Engineer: The chemical problem here is a mixed surface. A helix offers several acids beside greasy side chains, and next to it lie strands and loops carrying lysines, glycines and exposed tryptophans. A binder has to satisfy charge and bury hydrophobic area within a few ångströms. The target is the NTP pyrophosphohydrolase MazG putative catalytic core domain-containing protein, from the Cyanobacteriota/Melainabacteria group.

Target sequence: MDVTEATDLIWSNRKYKTTSEKEVVSHLNEEVAGCLNALLRGDRAAAQAELEDALSCLLIAFKTMGTDPEKAIYRQLEKMKQQPGRVMYIYQDKVEIRVNNEVKGGWSIWSAEDLKDAEKMAREFNCEVIRVGKEDDSRQLTLEIPGK

The binder is an antibody Fv, with a heavy variable domain (HC) and a light one (LC).

Starting HC and LC: VH: EVQLQQSGPELVQPGASVKISCKTSGYNILFFQFHWVKQSHGKSLEWIGGIRSFSGRKSYKQSFKDKATLTVDKSSSTAYMELNSLTSEDSAVYYCATNPFDYWGQGTLVTVSA VL: DILLTQSPAILSVSPGERVSFSCRASQSVDDRLHWFQQRINGSPRLLIEYASILASGIPSRFSGSGSGTDFTLTINSVESEDIADYYCQQNYQLPPTFGSGTKLEIK

Modelled complex:
Amino acid sequence: MDVTEATDLIWSNRKYKTTSEKEVVSHLNEEVAGCLNALLRGDRAAAQAELEDALSCLLIAFKTMGTDPEKAIYRQLEKMKQQPGRVMYIYQDKVEIRVNNEVKGGWSIWSAEDLKDAEKMAREFNCEVIRVGKEDDSRQLTLEIPGK
Amino acid sequence: EVQLQQSGPELVQPGASVKISCKTSGYNILFFQFHWVKQSHGKSLEWIGGIRSFSGRKSYKQSFKDKATLTVDKSSSTAYMELNSLTSEDSAVYYCATNPFDYWGQGTLVTVSA
Amino acid sequence: DILLTQSPAILSVSPGERVSFSCRASQSVDDRLHWFQQRINGSPRLLIEYASILASGIPSRFSGSGSGTDFTLTINSVESEDIADYYCQQNYQLPPTFGSGTKLEIK
């Protein structure tokens, strides 16, 4: 069964035949939030169940919007070949996480434990790590912060 | 762009508690540390404490250690500060900030009156 | 705690004048000194980070200098929208601290 066949089957068996695009996306958002909550409490079985529900909502959303899920997958794979991943910049007093040079997170470094948390997060989220030192502080002169 | 939206003004009696919210949008809260800052009328800014969403680790200025409690609700992308045993000296505007102080909420006025 | 002493408490200048704000730290903070603007009824706004780096979206009339214990924020030509309080802030060690502030007034 390819993704197009699976989508058609899920569409045909959907619970709400007249659901709007906004309602389907609202359901998807609820399932993703449930998945995250389950992961945060360590309940992997509940997280997997929520993720499966989210998959159904996503495929139904594609059909509602008239989007071919197979083509969407190919477009995403093409974007991934050219999209930079998460980069963690470790400064002397802070950490920043950036995607496409846009700040997506950060925290202060006050202790060795703060740095250990940074290293743990970099491993868990597959961040490339760049250390910014005084000798390499050219990054400070060209720091790009979205919306500031 | 990081945006922080705080809960509205609070008018409370001495001895009560208040819980101020700071909601982020468009970003994964796990990547943020939230700081809370007090500004009494006509006075400078004073750091209260910070909480790292990823680890849950908290730090407090010593003078606020028994006054403030910092939490994060990861599912709603919201940071919270609870102030207990309020007195008139706690009347101030309270800010949340992140990264560490690049982005600020709009502030929450807390007024403690008899 | 690292004490940040700002002087003067009030600067009163005419439009178009050059003005400088002083911040002195009680111990070295290297370049971990940042400057903020706060307009009346507004939130603090980052102007300068790491002593001399202009934050995104900040007009070029703002500049910063210094390292160690002595830092200066400068506005080359003051405009009416610059009426505000100005704070320095250090991230060198816990707890992060703010200066007492300098109020800029336009004559």
């Amino acid at each position: 069964m390819d993704v197009t066949e699976a989508t058609d089957l899920i569409w045909s068996n959907r619970k709400y035949k007249t659901t709007s695009e906004k309602e389907v996306v609202s359901h998807l958002n609820e399932e993703v939030a449930g998945c995250l909550n389950a992961l945060l409490r360590g309940d992997r079985a509940a997280a997997q169940a929520e993720l499966e529900d989210a998959l159904s909502c996503l495929l139904i959303a594609f059909k509602t919007m008239g989007t071919d899920p197979e083509k969407a997958i190919y477009r995403q794979l093409e974007k991934m070949k050219q999209q930079p991943g998460r980069v963690m910049y470790i400064y002397q007093d802070k950490v920043e996480i950036r995607v496409n040079n846009e700040v997506k997170g950060g925290w202060s470094i006050w202790s060795a434990e703060d740095l250990k948390d940074a290293e743990k997060m970099a491993r868990e989220f597959n961040c490339e790590v760049i250390r910014v030192g005084k000798e390499d502080d050219s990054r400070q002169l060209t720091l790009e912060i979205p919306g500031k | 762009e990081v945006q922080l939206q705080q809960s509205g003004p609070e008018l409370v009696q001495p001895g009560a508690s208040v819980k101020i919210s700071c909601k982020t949008s468009g970003y994964n809260i796990l990547f943020f540390q939230f700081h809370w800052v007090k500004q009494s009328h006509g006075k400078s800014l004073e750091w209260i404490g910070g909480i790292r969403s990823f680890s849950g680790r908290k730090s407090y200025k010593q003078s606020f250690k028994d006054k403030a409690t910092l939490t994060v609700d990861k599912s709603s992308s919201t940071a919270y500060m609870e102030l207990n045993s309020l007195t008139s000296e706690d009347s101030a505007v309270y800010y949340c900030a992140t990264n560490p102080f690049d982005y600020w909420g709009q502030g929450t006025l807390v007024t403690v009156s008899a | 705690d690292i004490l940040l002493t700002q002087s003067p408490a009030i600067l009163s200048v005419s439009p178009g004048e050059r003005v400088s704000f002083s911040c002195r730290a009680s111990q070295s903070v290297d370049d971990r000194l940042h400057w903020f603007q706060q307009r009346i009824n507004g939130s603090p706004r980052l102007l300068i980070e790491y002593a001399s780096i202009l934050a995104s979206g900040i007009p070029s009339r703002f500049s910063g200098s210094g390292s160690g214990t002595d830092f200066t924020l400068t506005i080359n030509s003051v405009e009416s929208e610059d009426i505000a309080d100005y704070y320095c802030q250090q991230n060198y060690q816990l707890p992060p601290t703010f200066g007492s502030g300098t109020k800029l007034e336009i004559k």

Analyst: Number each chain sequentially from its first residue. Every verdict on binding here comes from a model's scoring of the predicted interface, and the structures are computed too; nothing is measured. In the starting model, HC F31 and F54 lie against the greasy part of the helix around the target's M121 and F125. HC R52 and R57 face its acids D114 and D117. The LC sits over the target's D93, K94 and W110.

Engineer: Start with HC R52→L, in the second heavy-chain loop. Is the R52→L variant a stronger binder?

Analyst: Yes, stronger by prediction, so it becomes the reference. R52 packs on the target's W107, hydrogen-bonds to the backbone of S108 and forms salt bridges with D114 and D117. L52 gives up the polar contacts but still packs on W107 and D117, while HC R57 goes on bridging both acids. A plausible reason is that a nonpolar side chain suits the tryptophan without the cost of burying a charge.

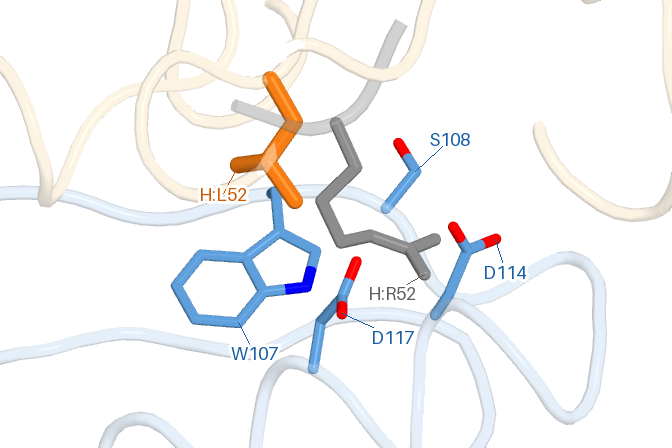
HC R52→L, with the old side chain in gray, the new one in orange and the target's W107, S108, D114 and D117 in blue. Throughout, dashed lines are the polar contacts of just the one model drawn; the description keeps to bonds found in a majority of the models.

Engineer: That leaves R57 as the arginine facing those acids. Would the HC R57→P variant be preferred over the running best for engaging the target?

Analyst: No; neither is predicted to bind better, and the reference stays. R57 packs on the target's E113 and D114 and bridges D114 and D117, whereas P57 has no steady contact at all. Elsewhere, HC N99 picks up packing on W107 and a hydrogen bond to S108, and HC Y27 packs on R86. Those gains may offset the lost charge pairing, though the contacts can't prove it.

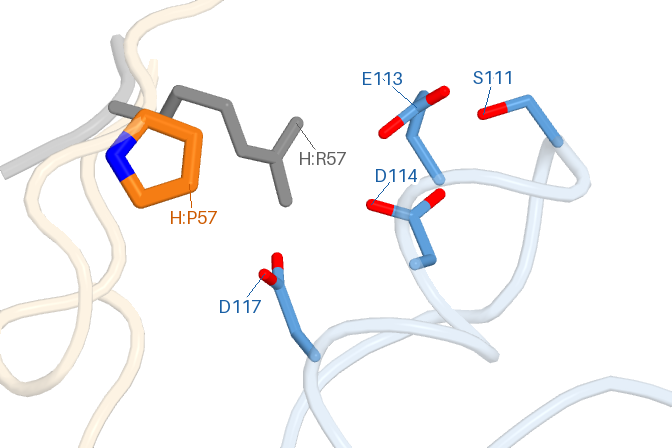
HC R57→P, with the target's S111, E113, D114 and D117.

Engineer: Now the third heavy-chain loop, with two replacements together: HC N99→L and P100→F. Would ordering that pair give me a better binder than I have now?

Analyst: Yes, a better binder is expected, and the pair is carried forward. In the reference, N99 only grazes the strands around the target's E96 and G106, and P100 touches little beyond S108. L99 packs on G105 and G106, while F100 lies across K94, E96, G106 and W107. The likely reason is added nonpolar and aromatic contact where there was little. The two arrive together, so neither earns the credit alone.

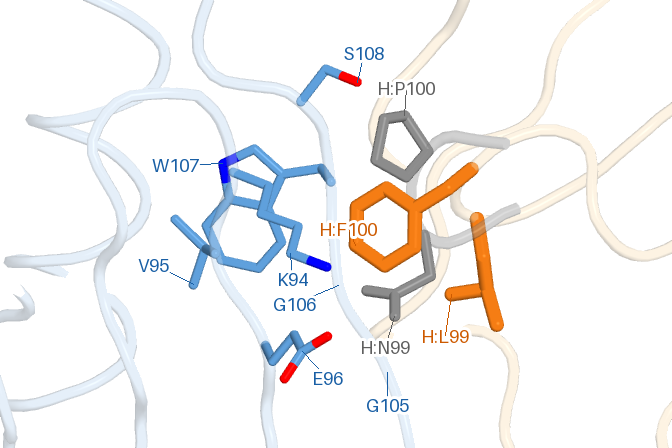
HC N99→L and P100→F, with the target's K94, V95, E96, G105, G106, W107 and S108.

Engineer: Next, three at once: HC F31→Y, HC F54→D and LC P96→W. We are deciding which designs to keep, so should this variant bind the target worse than the running best?

Analyst: Yes, far worse than the reference according to the prediction, so the trio is dropped. In the reference, F31 packs on the target's M121 and F125, F54 covers K120, M121, E124 and F125, and LC P96 rests on W110. For the variant, the model doesn't settle on a trustworthy placement of the binder, so there are no new contacts to interpret. The trial can't say which replacement does the damage.

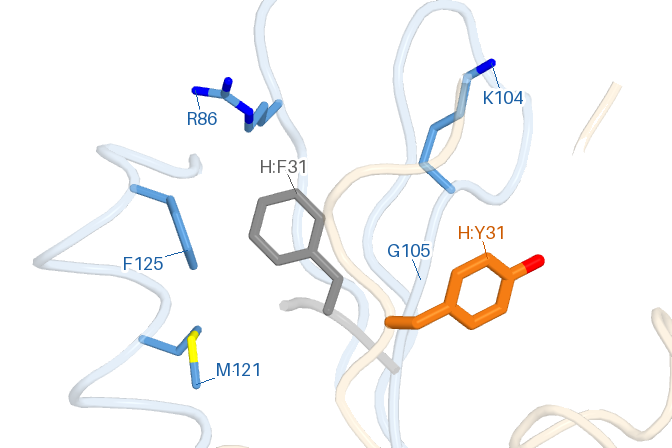
HC F31→Y, with the target's R86, K104, G105, M121 and F125.

Engineer: Then take one of the three alone. Is the HC F54→D variant a stronger binder?

Analyst: No, it's predicted to be a weaker binder, and the reference stands. F54 spreads over the target's K120, M121, E124 and F125. D54 keeps only M121 and brings its negative charge close to that of E124. HC S55 also loses its hydrogen bond to D117, though LC Y50 gains one to K94. The probable reason is a greasy contact exchanged for like charges. This replacement is harmful by itself in the model, but the drop is less severe than for the trio, which leaves F31→Y, P96→W or the combination under suspicion.

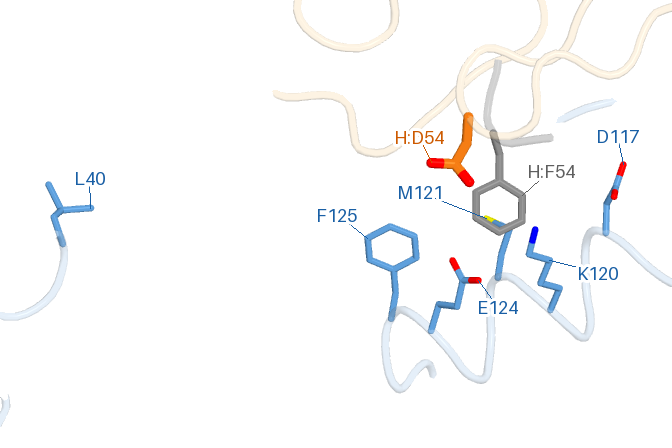
HC F54→D, with the target's L40, D117, K120, M121, E124 and F125.

Engineer: Back to the third loop, with HC L99→E and F100→L together. Would that variant be preferred over the running best for engaging the target?

Analyst: No, the reference is predicted to bind better, and it stays. E99 packs on the target's G106 and W107, where L99 packs on G105 and G106. L100 reaches only K94, while F100 also covers E96, G106 and W107. HC F32 regains packing on K104, evidently not enough to compensate. The smaller, non-aromatic side chain at 100 may be part of the reason, but the acid at 99 changes too, so the blame can't be divided.

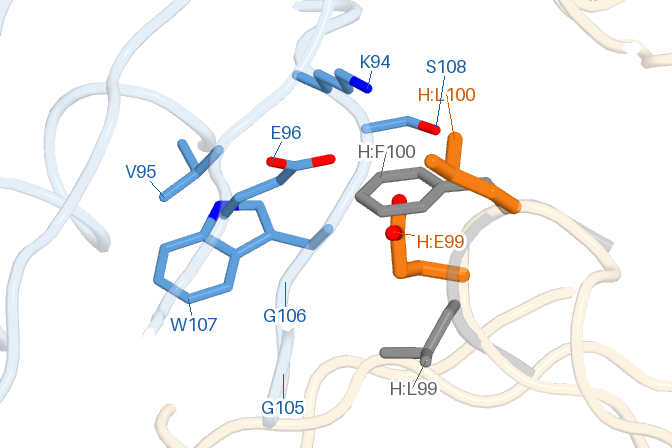
HC L99→E and F100→L, with the target's K94, V95, E96, G105, G106, W107 and S108.

Engineer: If an acid at 54 sits badly beside E124, a base might pair with it. Would ordering HC F54→R give me a better binder than I have now?

Analyst: No, a worse binder is expected, and the reference is unchanged. R54 does form a salt bridge with the target's E124, and it packs on M121. What disappears is F54's packing on K120 and F125. The inference is that one charge pair doesn't repay the lost aromatic contact.

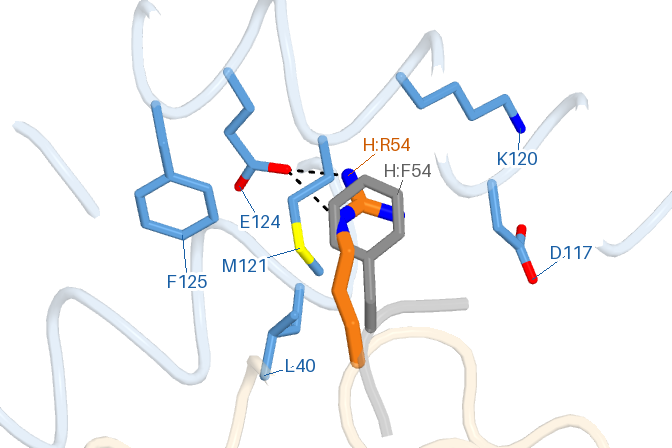
HC F54→R, with the target's L40, D117, K120, M121, E124 and F125.

Engineer: Next is HC F32→L, in the first heavy-chain loop. Should this variant bind the target worse than the running best?

Analyst: No, it should bind better, going by the prediction, and L32 joins the reference. The contacts don't readily explain it. F32 packs on the target's G105, while L32 merely brushes K104, G105 and G106. LC Y50 gains packing on K94, but whether that accounts for the improvement is unclear.

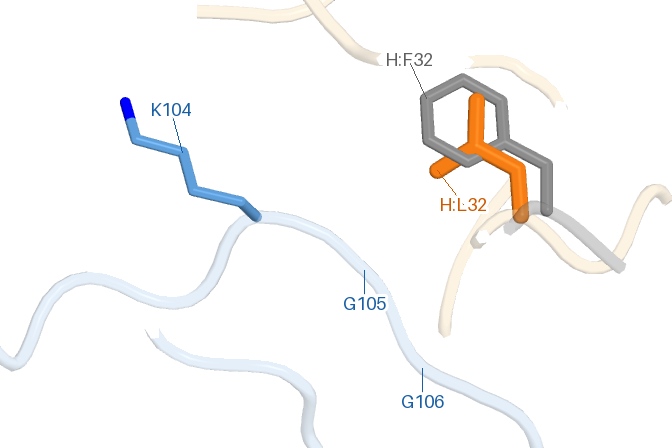
HC F32→L, with the target's K104, G105 and G106.

Engineer: Position 54 again, this time keeping it hydrophobic: HC F54→M. Is that variant a stronger binder?

Analyst: No, it's a weaker binder in the model, and the reference holds. M54 packs on the target's M121 alone, while F54 also touches K120, E124 and F125. Methionine is nonpolar, so greasiness by itself seems insufficient; the aromatic ring's broader contact is the likelier requirement.

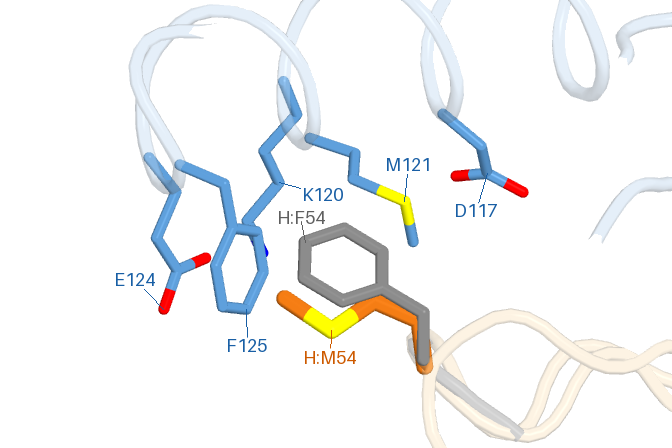
HC F54→M, with the target's D117, K120, M121, E124 and F125.

Engineer: Three heavy-chain replacements now: L52→V, L99→V and F100→R. Would this variant be preferred over the running best for engaging the target?

Analyst: No, the reference is predicted to bind better and is kept. V52 still packs on the target's W107 but loses D117. V99 keeps both glycines, G105 and G106. R100 bridges E96 and packs on K94, but it also sets its positive charge near that lysine's and no longer packs on G106 or W107. Losing the aromatic contact at 100 is a reasonable suspect, though three changes at once leave that unproven.

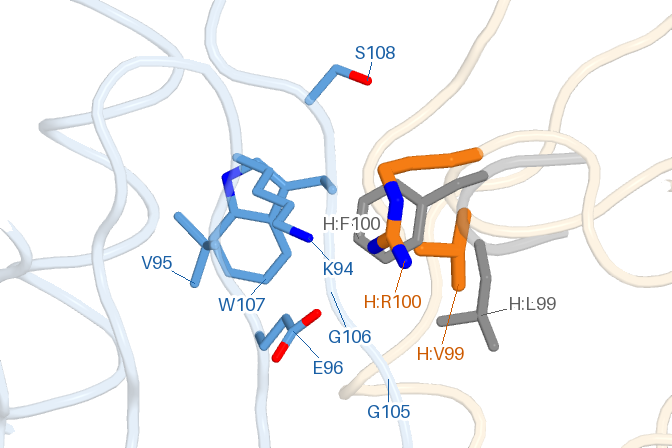
HC L99→V and F100→R, with the target's K94, V95, E96, G105, G106, W107 and S108.

Engineer: Position 99 by itself, then. Would ordering HC L99→I give me a better binder than I have now?

Analyst: No, an equivalent binder is the prediction, so the reference remains. L99 packs on the target's G105 and G106, and I99 on G105 only. The two side chains are equally greasy and alike in size, which probably explains the small effect.

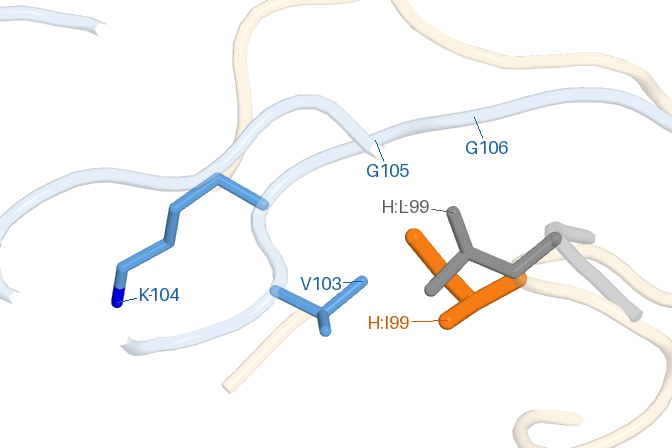
HC L99→I, with the target's V103, K104, G105 and G106.

Engineer: Now one replacement in each chain: HC F54→N and LC R32→S. Should this variant bind the target worse than the running best?

Analyst: Yes, worse than the reference, as modelled, and it isn't carried forward. N54 packs on the target's M121 and hydrogen-bonds to E124, but loses K120 and F125. HC S55 loses its hydrogen bond to D117. On the light chain, R32 packs on D93 and forms a salt bridge with it, while S32 is too short to keep any steady contact. Either loss could plausibly weaken binding, and this trial doesn't separate them.

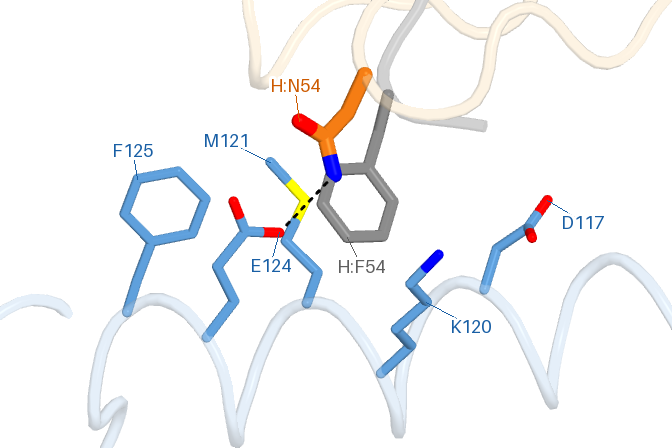
HC F54→N, with the target's D117, K120, M121, E124 and F125.

Engineer: Stay with the light chain: LC R32→Q and Y50→F together. Is that variant a stronger binder?

Analyst: No, the prediction makes it a weaker binder, and the reference stays. Q32 still packs on the target's D93 but has no charge to pair with it. F50 keeps its packing on K94 and loses both the hydrogen bond to D93 and the packing there. The likely reason is that D93 is left without its charged and polar partners, though the shares of the two replacements are unknown.

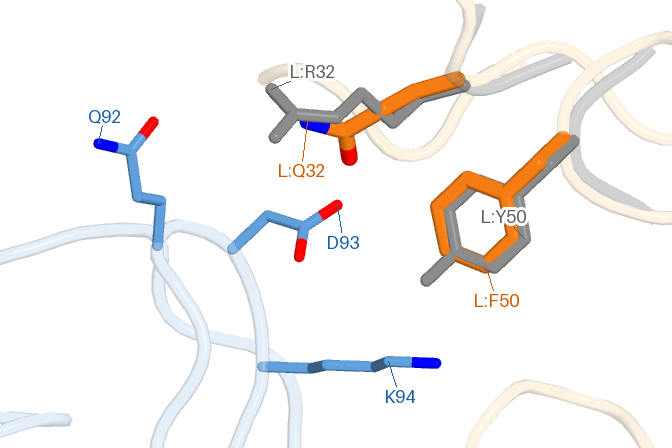
LC R32→Q and Y50→F, with the target's Q92, D93 and K94.

Engineer: Another trio: HC Q33→R, HC D102→K and LC N91→S. Would this variant be preferred over the running best for engaging the target?

Analyst: Yes, it's predicted to bind better, and it becomes the reference. Q33 packs on the target's W107 and hydrogen-bonds to the backbone of S108. R33 keeps both contacts, and adds packing on W110 and a salt bridge with D114. Residue 102 has no steady contact before or after. LC S91 keeps the backbone hydrogen bond to W110 but loses N91's packing there and its hydrogen bond to S108. The new charge pair at 33 is the most visible gain, yet the trio can't show that it deserves the credit.

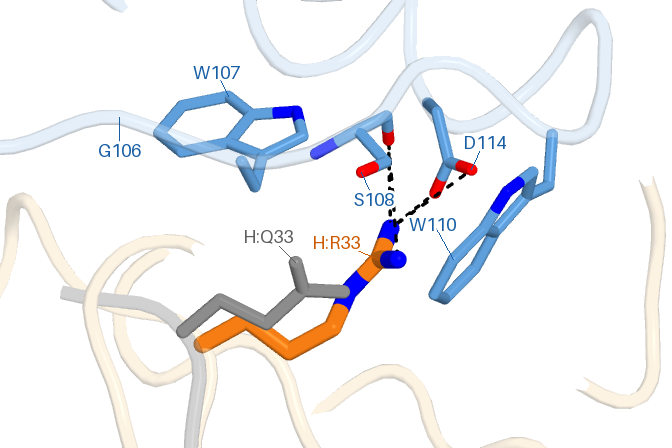
HC Q33→R, with the target's G106, W107, S108, W110 and D114.

Engineer: So which design is the overall best, and what does it contain?

Analyst: This latest reference is, and it is predicted to be far better than the starting design. It carries HC F32→L, Q33→R, R52→L, N99→L, P100→F and D102→K, plus LC N91→S.

Final HC and LC: VH: EVQLQQSGPELVQPGASVKISCKTSGYNILFLRFHWVKQSHGKSLEWIGGILSFSGRKSYKQSFKDKATLTVDKSSSTAYMELNSLTSEDSAVYYCATLFFKYWGQGTLVTVSA VL: DILLTQSPAILSVSPGERVSFSCRASQSVDDRLHWFQQRINGSPRLLIEYASILASGIPSRFSGSGSGTDFTLTINSVESEDIADYYCQQSYQLPPTFGSGTKLEIK

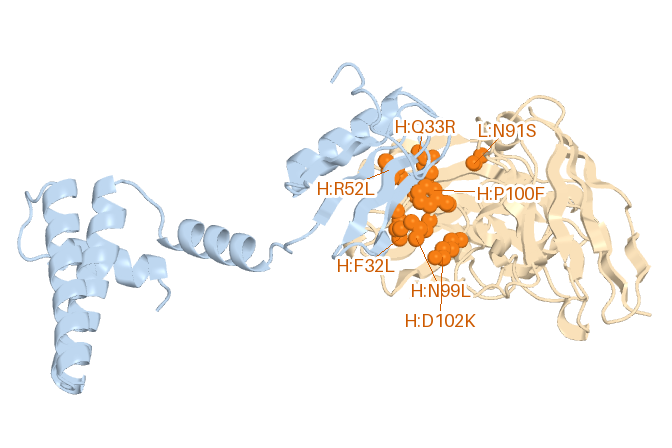
The whole final complex, with the target in pale blue, the binder in pale orange and the side chains that differ from the start as orange spheres.

Engineer: What does this target want from a binder?

Analyst: The predictions favor a phenylalanine at HC 54, over the target's M121 and F125. This is the firmest lesson: aspartate, arginine and methionine each lose there alone, and asparagine loses alongside an LC change. Avoid trading that ring for charge, even where a salt bridge with E124 results. HC F31 touches the same greasy patch and looks worth keeping, but its only replacement comes within a failed trio.

Around W107, the predictions favor leucine over arginine at HC 52. At HC 99 a medium-sized greasy side chain suits the glycines, with leucine and isoleucine about equal. Phenylalanine at HC 100 is the best choice seen, although leucine and arginine there are tested only in company.

For the acids, HC R33 reaching D114 is promising but not isolated. HC R57 pairs with D114 and D117 in the final model, yet proline costs little in an earlier background, so it may be negotiable. On the light chain, keep R32 and Y50 facing D93: a charged partner and a polar one. Both trials that disturb this pair are predicted to lose, though neither pins the loss on a single residue.